Interviewer: What surface of the target does this binder cover?

Designer: The target is the ribosomal protein S18 acetylase RimI from Lactobacillaceae. The binder, an antibody Fv, lies across two helical stretches, neighbouring loops and a little of a strand, where glutamates and lysines mix with hydrophobic side chains.

Interviewer: The target sequence is: MIRNAKVTDADAIQKLNQAELGYDYAIEKTAANLKKLLSDAKHHLLLVFEDNATKKVVAYLHAELYEEIYFDPMYNILALAVSHSYQQQGIGTKLMGELEKRAISHGINEIRLNSGEQRIKAHQFYEKLGYITNKKQKRFGKKLI

The starting VH and VL are: VH: QVQLQESGPGLVKPSETLSLTCTVSGFSVNNYHLHWVRQAPGKGLEWLGVIFTSGNTSYNTPFTSRLTISVDTSKNQFSLKLSSVTAADTAVYYCARQDIAALGHWGQGTLVTVSS VL: EIVLTQSPDFQSVTPKEKVTITCRASQSVFVRLHWYQQKPDQSPKLLIKHAVFLESGIPSRFSGSGSGTDFTLTINSLEAEDAATYYCQQSLISHWTFGQGTKLEIK

A model of the two together, with the target as the first chain:
Amino acid sequence: MIRNAKVTDADAIQKLNQAELGYDYAIEKTAANLKKLLSDAKHHLLLVFEDNATKKVVAYLHAELYEEIYFDPMYNILALAVSHSYQQQGIGTKLMGELEKRAISHGINEIRLNSGEQRIKAHQFYEKLGYITNKKQKRFGKKLI
Amino acid sequence: QVQLQESGPGLVKPSETLSLTCTVSGFSVNNYHLHWVRQAPGKGLEWLGVIFTSGNTSYNTPFTSRLTISVDTSKNQFSLKLSSVTAADTAVYYCARQDIAALGHWGQGTLVTVSS
Amino acid sequence: EIVLTQSPDFQSVTPKEKVTITCRASQSVFVRLHWYQQKPDQSPKLLIKHAVFLESGIPSRFSGSGSGTDFTLTINSLEAEDAATYYCQQSLISHWTFGQGTKLEIK
């Protein structure tokens, strides 16, 4: 079952981030971030997949409203994670389909994302869903403290 | 102007390989996902498979052991090979370009008959 | 595999009437459902993409609706040139499927 995320999903999301995305972020900080993002539903869409039999949250998708002065608004996918033991069951595809449905209902005609070059399986997943890669970019960062 | 055109033999003997080429103009084969679809006489449309811009392919389940889709970038063409054909493979074969999520441009189709 | 079941298989229709064709998916395809028209001895032609969006150059008498499992193609005031076979198609999973087709003939 796909539903909007709740603040009580923080533990499941933290475990998905650690196991599937490689982020080791403290649970209390994860919960605080989730609460903040959920309070801003205009700019953030957070979906979870709850297994009907166990009632466990086994996947999630986070998209943000992506606005640029020179383009129509888009959704930008910030995270898509599916528990390894639930992979290859079409759960990621279902989350993407729900995102696309939500985008159309909100007047958003384009979805975009970045994916790390090493994530070959993710690239194949998006490609099978009709997403096109047309650009490579360098990521620049600077810590200020 | 976007155009796709199928070419190849109209008659193929049972157990042999059906081989078709789609010649395209108005776009590069590297920039779009490219599909093959067939239609047996008097029947509906049957999706065969796709070649993605990456060069990866995905085939309809009944065809995974017999079907090869490939691209020739230098000739701006993509092709279909279907091995071990039977009379059940007699159909009009279409090549098509994926426009976003749907097949927006189609070839005219070519009839291939499998007969002794 | 996602099975698409169209209804009716065949309909004899009168010009200027409203015609409705349905497509039911065996599981949700969300909005990844598209409609095609095929006239005799011609290639299929895309009419509607993502359930509701009319393709460029297609007459406004055509419209689509639905999401999930139940979809409808409507021809609001049928014209003689609309006699054709109509197919729905899902693009949710990599093994794309078409409905069995709905043939419209002019009375």
């Amino acid at each position: 079952m796909i539903r909007n995320a709740k603040v009580t999903d923080a533990d499941a999301i933290q475990k998905l981030n650690q196991a599937e995305l490689g982020y080791d972020y403290a649970i209390e900080k994860t919960a605080a971030n989730l609460k903040k993002l959920l309070s801003d539903a205009k700019h953030h869409l957070l979906l979870v997949f709850e297994d009907n039999a166990t009632k466990k949250v086994v996947a999630y998708l986070h998209a943000e409203l992506y606005e640029e002065i020179y383009f129509d608004p888009m959704y930008n996918i910030l995270a898509l994670a599916v528990s390894h033991s639930y992979q290859q069951q079409g759960i990621g595809t279902k989350l993407m389909g729900e995102l696309e449905k939500r985008a159309i209902s909100h007047g958003i005609n384009e979805i975009r994302l970045n994916s790390g070059e090493q994530r070959i399986k993710a690239h194949q997943f998006y490609e099978k869903l009709g997403y096109i890669t047309n650009k490579k970019q360098k990521r620049f960062g600077k810590k200020l403290i | 102007q976007v155009q796709l055109q199928e070419s190849g033999p109209g008659l193929v003997k049972p157990s042999e390989t059906l081989s078709l080429t789609c010649t395209v103009s108005g776009f590069s084969v590297n920039n779009y996902h490219l599909h093959w679809v067939r239609q047996a006489p008097g029947k509906g449309l049957e999706w065969l498979g796709v070649i993605f811009t990456s060069g990866n392919t995905s085939y309809n389940t009944p065809f995974t052991s017999r079907l090869t889709i490939s691209v020739d970038t230098s000739k701006n063409q993509f092709s279909l090979k279907l091995s071990s054909v039977t009379a059940a493979d007699t159909a009009v074969y279409y090549c098509a370009r994926q426009d976003i999520a749907a097949l927006g441009h189609w070839g005219q189709g070519t009839l291939v008959t499998v007969s002794s | 595999e996602i099975v698409l079941t169209q209804s009716p298989d065949f309909q004899s229709v009168t010009p200027k009437e409203k015609v409705t064709i349905t497509c039911r998916a065996s599981q949700s395809v969300f909005v990844r459902l598209h409609w095609y028209q095929q006239k005799p001895d011609q290639s299929p032609k895309l009419l509607i993409k993502h359930a509701v969006f009319l393709e460029s150059g297609i007459p406004s008498r055509f419209s689509g609706s639905g999401s999930g499992t139940d979809f409808t193609l409507t021809i609001n005031s049928l014209e003689a040139e609309d006699a054709a076979t109509y197919y729905c198609q899902q693009s949710l999973i990599s093994h794309w499927t078409f409905g069995q087709g709905t043939k419209l003939e002019i009375k």

How should we read the comparisons?

Designer: Every structure and binding change here is a computational prediction, not an observation. Each design is compared with the template, meaning the best design so far. Numbering is sequential along each chain and follows no antibody scheme.

Interviewer: Which better describes the design with VL Arg32 to Val: a stronger binder than the starting template, or a weaker one?

Designer: A far weaker one, by prediction. Arg32, in CDR-L1, forms a salt bridge with target Glu100, rests against target Leu129 and hydrogen-bonds to its backbone, tying into both helices. Short, uncharged valine can make neither polar interaction, which probably explains the loss, though this design cannot be placed reliably on the target.

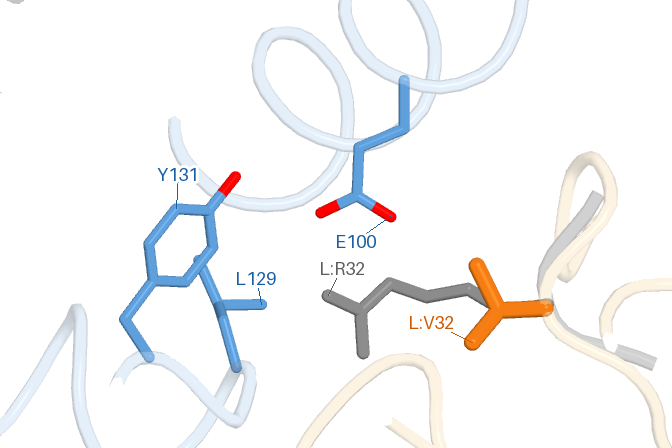
VL Arg32 to Val is shown near target Glu100, Leu129 and Tyr131, with the old side chain gray, the new one orange and target residues blue. These views use one predicted model apiece and draw its polar contacts as dashes; the text counts only contacts that most of the models share.

Interviewer: Describe how the design with VL Phe30 to Glu binds compared with the template.

Designer: It is predicted to bind much more weakly. This CDR-L1 ring lies over target Ile2, Lys94, Gly97 and Glu98, where glycine leaves room on the helix. No dependable bound arrangement emerges with glutamate, but it presumably sacrifices that packing and brings a negative charge near Glu98.

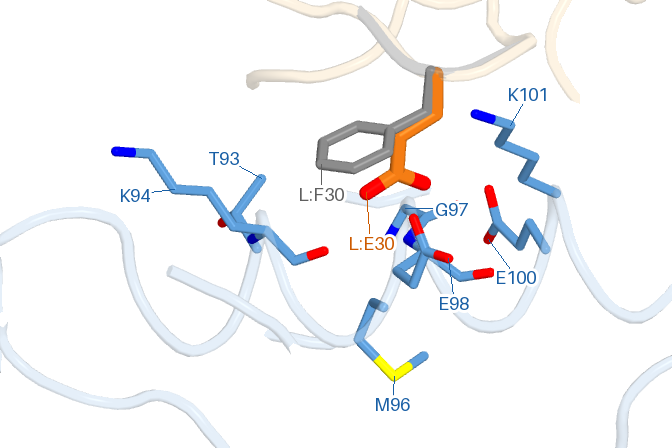
VL Phe30 to Glu is overlaid on the template's pose, near target Thr93, Lys94, Gly97, Glu98 and Lys101.

Interviewer: Is the design combining VH Ser58 to Asp and VH Ala101 to Ser a poorer binder?

Designer: No, it is modelled as a better one and becomes the template. Neither original residue keeps contact with the target. Now Asp58, in CDR-H2, grazes target Lys128, and Ser101, in CDR-H3, just reaches target Leu129. An acid near a lysine may help, but the two mutations cannot be credited separately.

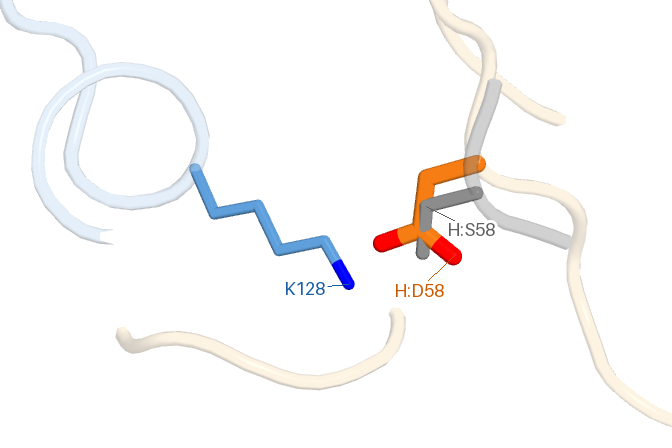
VH Ser58 to Asp is shown with target Lys128.

Interviewer: Would VH Ile100 to Ala be a gain or a loss for binding?

Designer: A predicted gain, so it is carried forward. Either side chain at this CDR-H3 position only brushes target Gly130, while elsewhere VL Ser67 comes to rest against target Lys101. Trimming the bulk might let the Fv settle differently, but the local contacts offer no explanation.

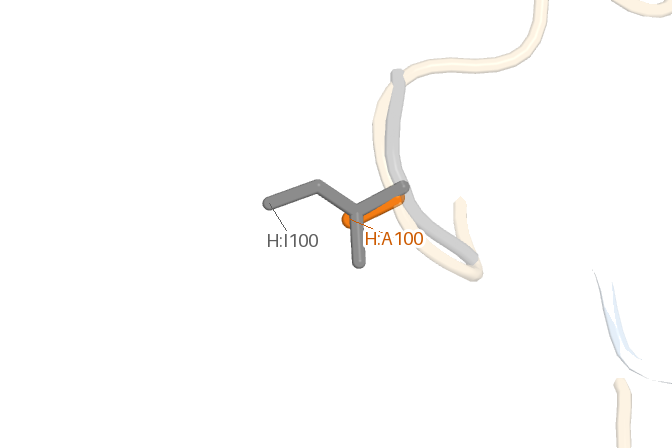
VH Ile100 to Ala is shown, with no target residue close enough to draw.

Interviewer: Pick the word for binding with VH Asn56 to His plus VL Arg32 to Ile: stronger or weaker?

Designer: Weaker, by a large computed margin. Asn56, in CDR-H2, hydrogen-bonds to target Glu127, whereas histidine merely skims that residue and target Gln124. Isoleucine lacks arginine's salt bridge and backbone bond, and hardly reaches target Gly97 and Glu100. VL Val31 also leaves target Glu100 and Ile104, and VL Ser67 leaves target Lys101, although VH Ser54 gains a backbone hydrogen bond to Glu127. Either mutation could be responsible, and neither is kept.

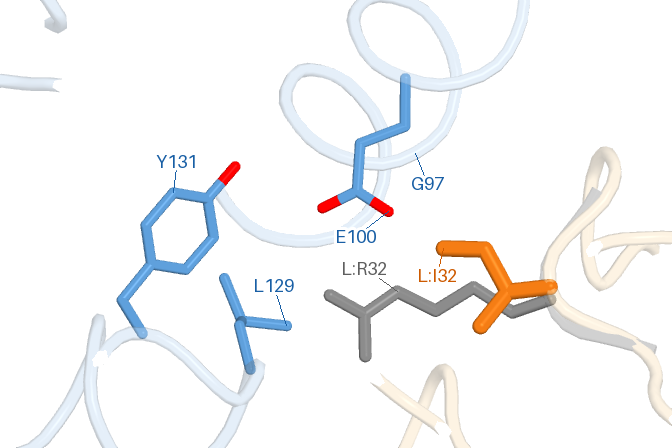
VL Arg32 to Ile is shown with target Gly97, Glu100, Leu129 and Tyr131.

Interviewer: Does VL His95 to Pro make a stronger binder than the template, or a weaker one?

Designer: A stronger one in the model, and this is the new template. Neither residue at this CDR-L3 position holds a contact with the target, but VH Asp58 now forms a salt bridge with target Lys128. Proline restricts the backbone, so it may act indirectly by steadying the loop.

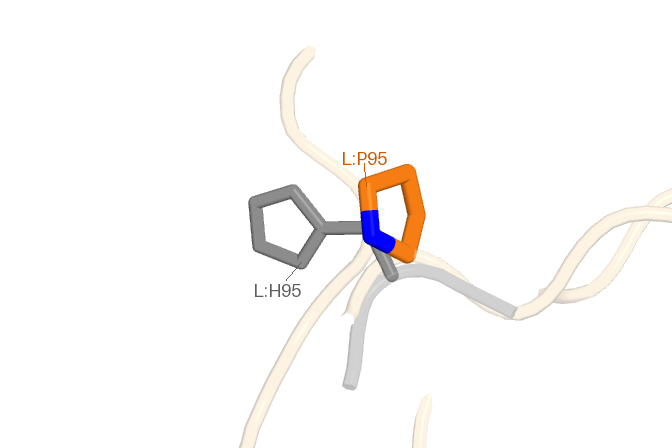
VL His95 to Pro is shown, with no target residue near enough to include.

Interviewer: How does the design with VH His33 to Lys and VH Asn56 to His bind by comparison?

Designer: Far more weakly, the prediction says. His33, in CDR-H1, hydrogen-bonds to the backbone of target Glu127 and Tyr131 and nestles against target Gly130 and Ile132. Lysine only leans on Glu127. His56 gives up asparagine's bond to Glu127 for a faint contact with target Lys128. VH Phe52 and Ser54 lose their hold on Glu127 too, and the VH Asp58 salt bridge goes.

New contacts, from VH Thr53 to target Glu127, VL Val52 to target Ile104 and VL Phe53 to target Asn109, do not compensate. Losing the backbone bonds is a plausible cause, but the pair leaves the blame unresolved.

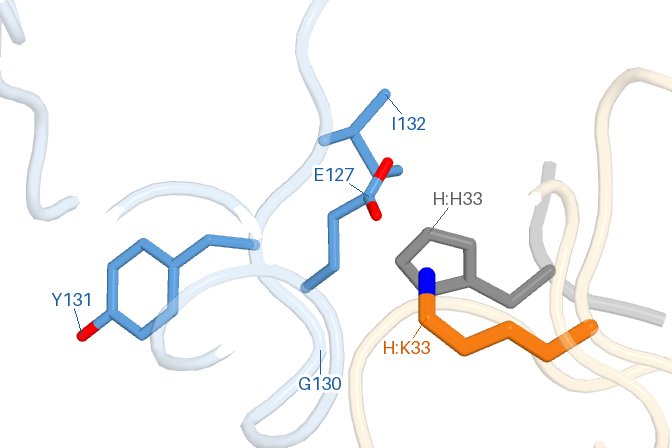
VH His33 to Lys is shown with target Glu127, Gly130, Tyr131 and Ile132.

Interviewer: Does VH Asn30 to Ser give a poorer binder?

Designer: No, it is expected to be about equivalent, and the template stays. Neither side chain at this CDR-H1 position engages the target consistently, so there seems little to lose or gain.

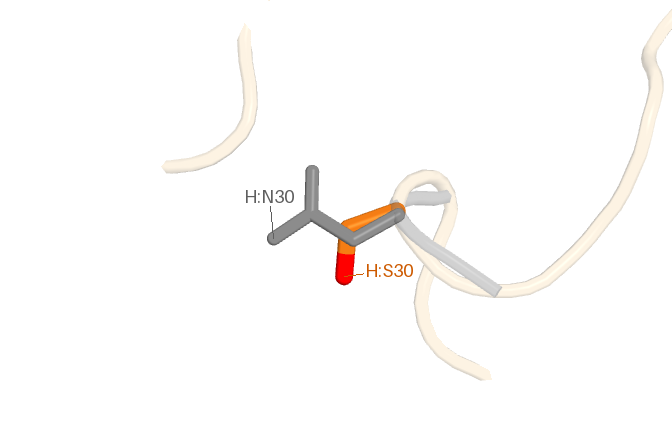
VH Asn30 to Ser is shown, with no target residue within drawing range.

Interviewer: Is VL Leu92 to Tyr a gain or a loss?

Designer: A computed loss. Both side chains reach from CDR-L3 to target Thr93, but with tyrosine, VL His50 parts from target Ile104 and VH Asp58 loses its salt bridge. The larger ring may nudge the Fv out of position.

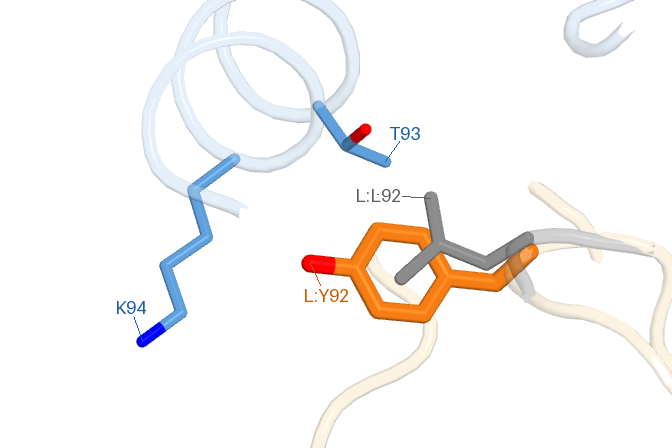
VL Leu92 to Tyr is shown with target Thr93 and Lys94.

Interviewer: Which word fits binding with VH Thr53 to Val: stronger or weaker?

Designer: Neither; it is predicted to be about equal. In CDR-H2, replacing a hydroxyl with a methyl turns a glancing contact with target Ile132 into proper packing, and VH Ser54 gains a backbone hydrogen bond to target Glu127. These additions bring no clear advantage, so threonine remains.

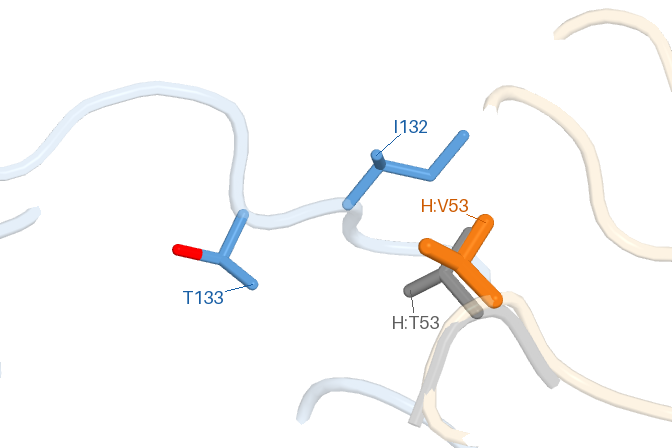
VH Thr53 to Val is shown with target Ile132 and Thr133.

Interviewer: Which describes VL Arg32 to Ile on its own: a stronger binder or a weaker one?

Designer: A much weaker one, as modelled. The interactions with target Glu100 and Leu129 give way to marginal contact with target Gly97 and Glu100. VL Val31 again lifts off target Glu100 and Ile104, and the VH Asp58 salt bridge disappears. So this mutation is damaging even with VH Asn56 intact. Together with the valine result, that suggests the site needs arginine's reach, charge and hydrogen bonding.

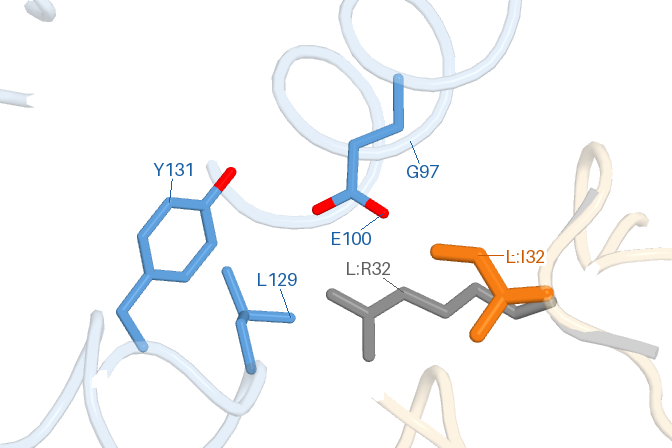
VL Arg32 to Ile appears beside target Gly97, Glu100, Leu129 and Tyr131.

Interviewer: Describe binding with VL Phe30 to Arg, relative to the template.

Designer: It is computed to be far weaker. Arginine still lies against target Gly97 and adds a salt bridge with target Glu98, while VL Arg32 gains packing against target Glu100. But the contacts with target Ile2 and Lys94 vanish, as does the VH Asp58 salt bridge. Since both charges fare badly here, the patch probably prefers a broad, nonpolar face.

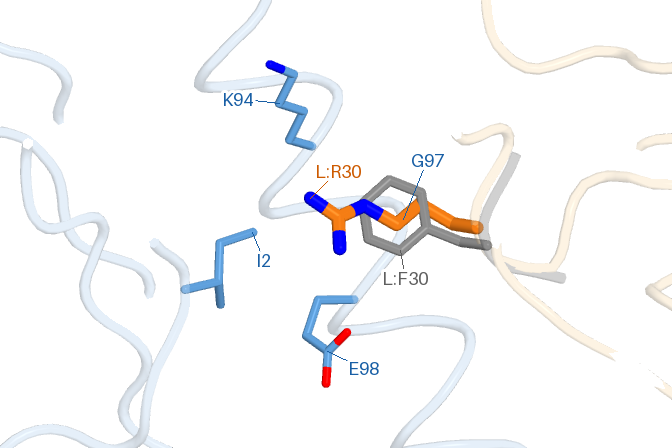
VL Phe30 to Arg is shown with target Ile2, Lys94, Gly97 and Glu98.

Interviewer: Is the design with VH Asn31 to Val a poorer binder?

Designer: No, its predicted binding is much the same, and the template stands. Both residues only graze target Ile132 from CDR-H1, perhaps too lightly for polarity to matter.

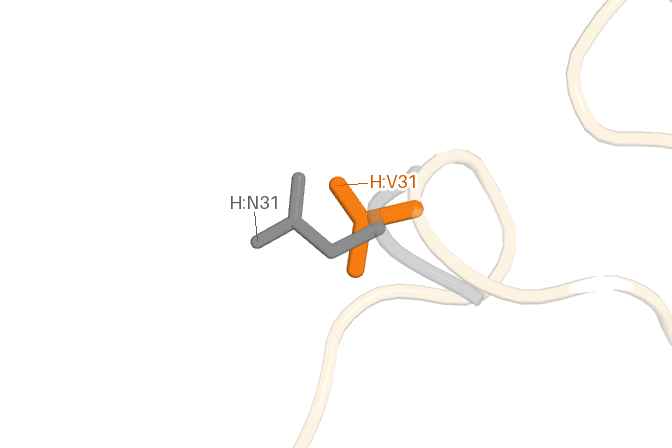
VH Asn31 to Val is shown, with no target residue close enough to appear.

Interviewer: Would VL Phe53 to Tyr be a gain or a loss?

Designer: Neither one, by prediction, so phenylalanine stays. This CDR-L2 ring keeps its place against target Ile104, and the new hydroxyl hydrogen-bonds to target Asn109. That bond may only replace those the groups would otherwise make with water.

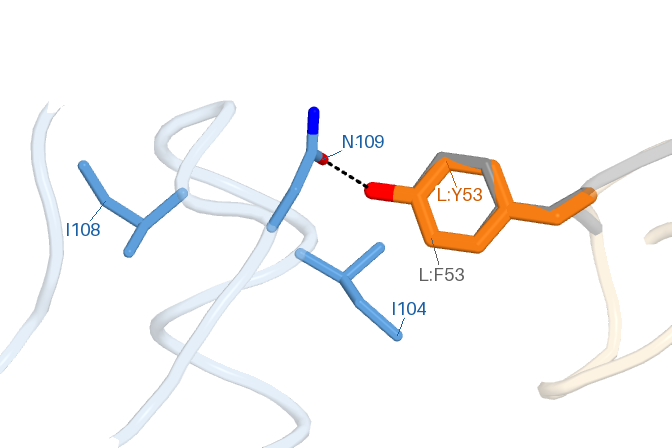
VL Phe53 to Tyr is shown with target Ile104, Ile108 and Asn109.

Interviewer: Choose a word for binding with VH Phe52 to Tyr: stronger or weaker?

Designer: Neither; the model puts it about level, and it is not kept. Either CDR-H2 ring rests on target Glu127 and Lys128. The VH Asp58 salt bridge is lost without evident cost, which cautions against using it to explain the other outcomes.

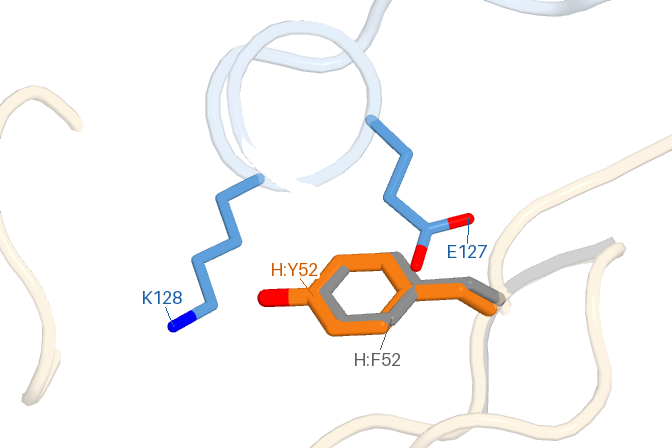
VH Phe52 to Tyr is shown with target Glu127 and Lys128.

Interviewer: Which design ranks best overall?

Designer: The one carrying VH Ser58 to Asp, VH Ile100 to Ala, VH Ala101 to Ser and VL His95 to Pro. It is predicted to bind far better than the start, with a confidently modelled interface. Its sequences are: VH: QVQLQESGPGLVKPSETLSLTCTVSGFSVNNYHLHWVRQAPGKGLEWLGVIFTSGNTDYNTPFTSRLTISVDTSKNQFSLKLSSVTAADTAVYYCARQDASALGHWGQGTLVTVSS VL: EIVLTQSPDFQSVTPKEKVTITCRASQSVFVRLHWYQQKPDQSPKLLIKHAVFLESGIPSRFSGSGSGTDFTLTINSLEAEDAATYYCQQSLISPWTFGQGTKLEIK

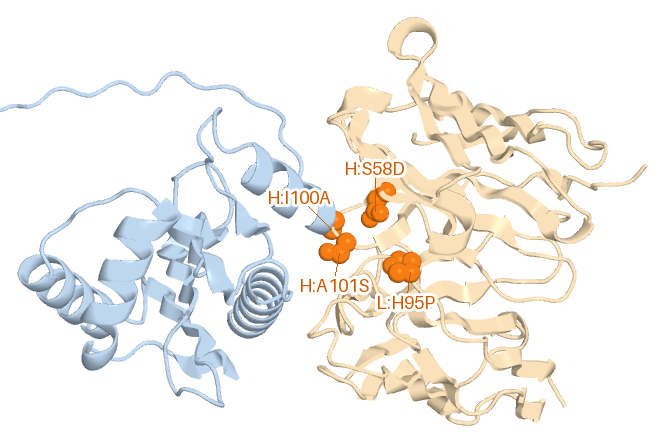
The whole final complex is shown with the target pale blue, the binder pale orange and the side chains that differ from the start as orange spheres.

Interviewer: What does this target want from a binder?

Designer: The predictions favor an aromatic ring at VL position 30, over target Gly97, and arginine at VL position 32, reaching target Glu100 and the Leu129 backbone. They also favor keeping the hydrogen-bonding VH His33, Ser54 and Asn56 around target Glu127, though their individual contributions are unresolved. VL Val31 and His50 cover target Ile104, and either phenylalanine or tyrosine serves at VL position 53 and VH position 52.

The modelled gains come from positions with little initial contact: small alanine at VH position 100, proline at VL position 95, and VH Asp58 together with Ser101. The predictions argue against a charge at VL position 30, a branched hydrophobic residue at VL position 32 or a bulky tyrosine at VL position 92, and against assuming that an extra hydrogen bond or salt bridge makes a better design.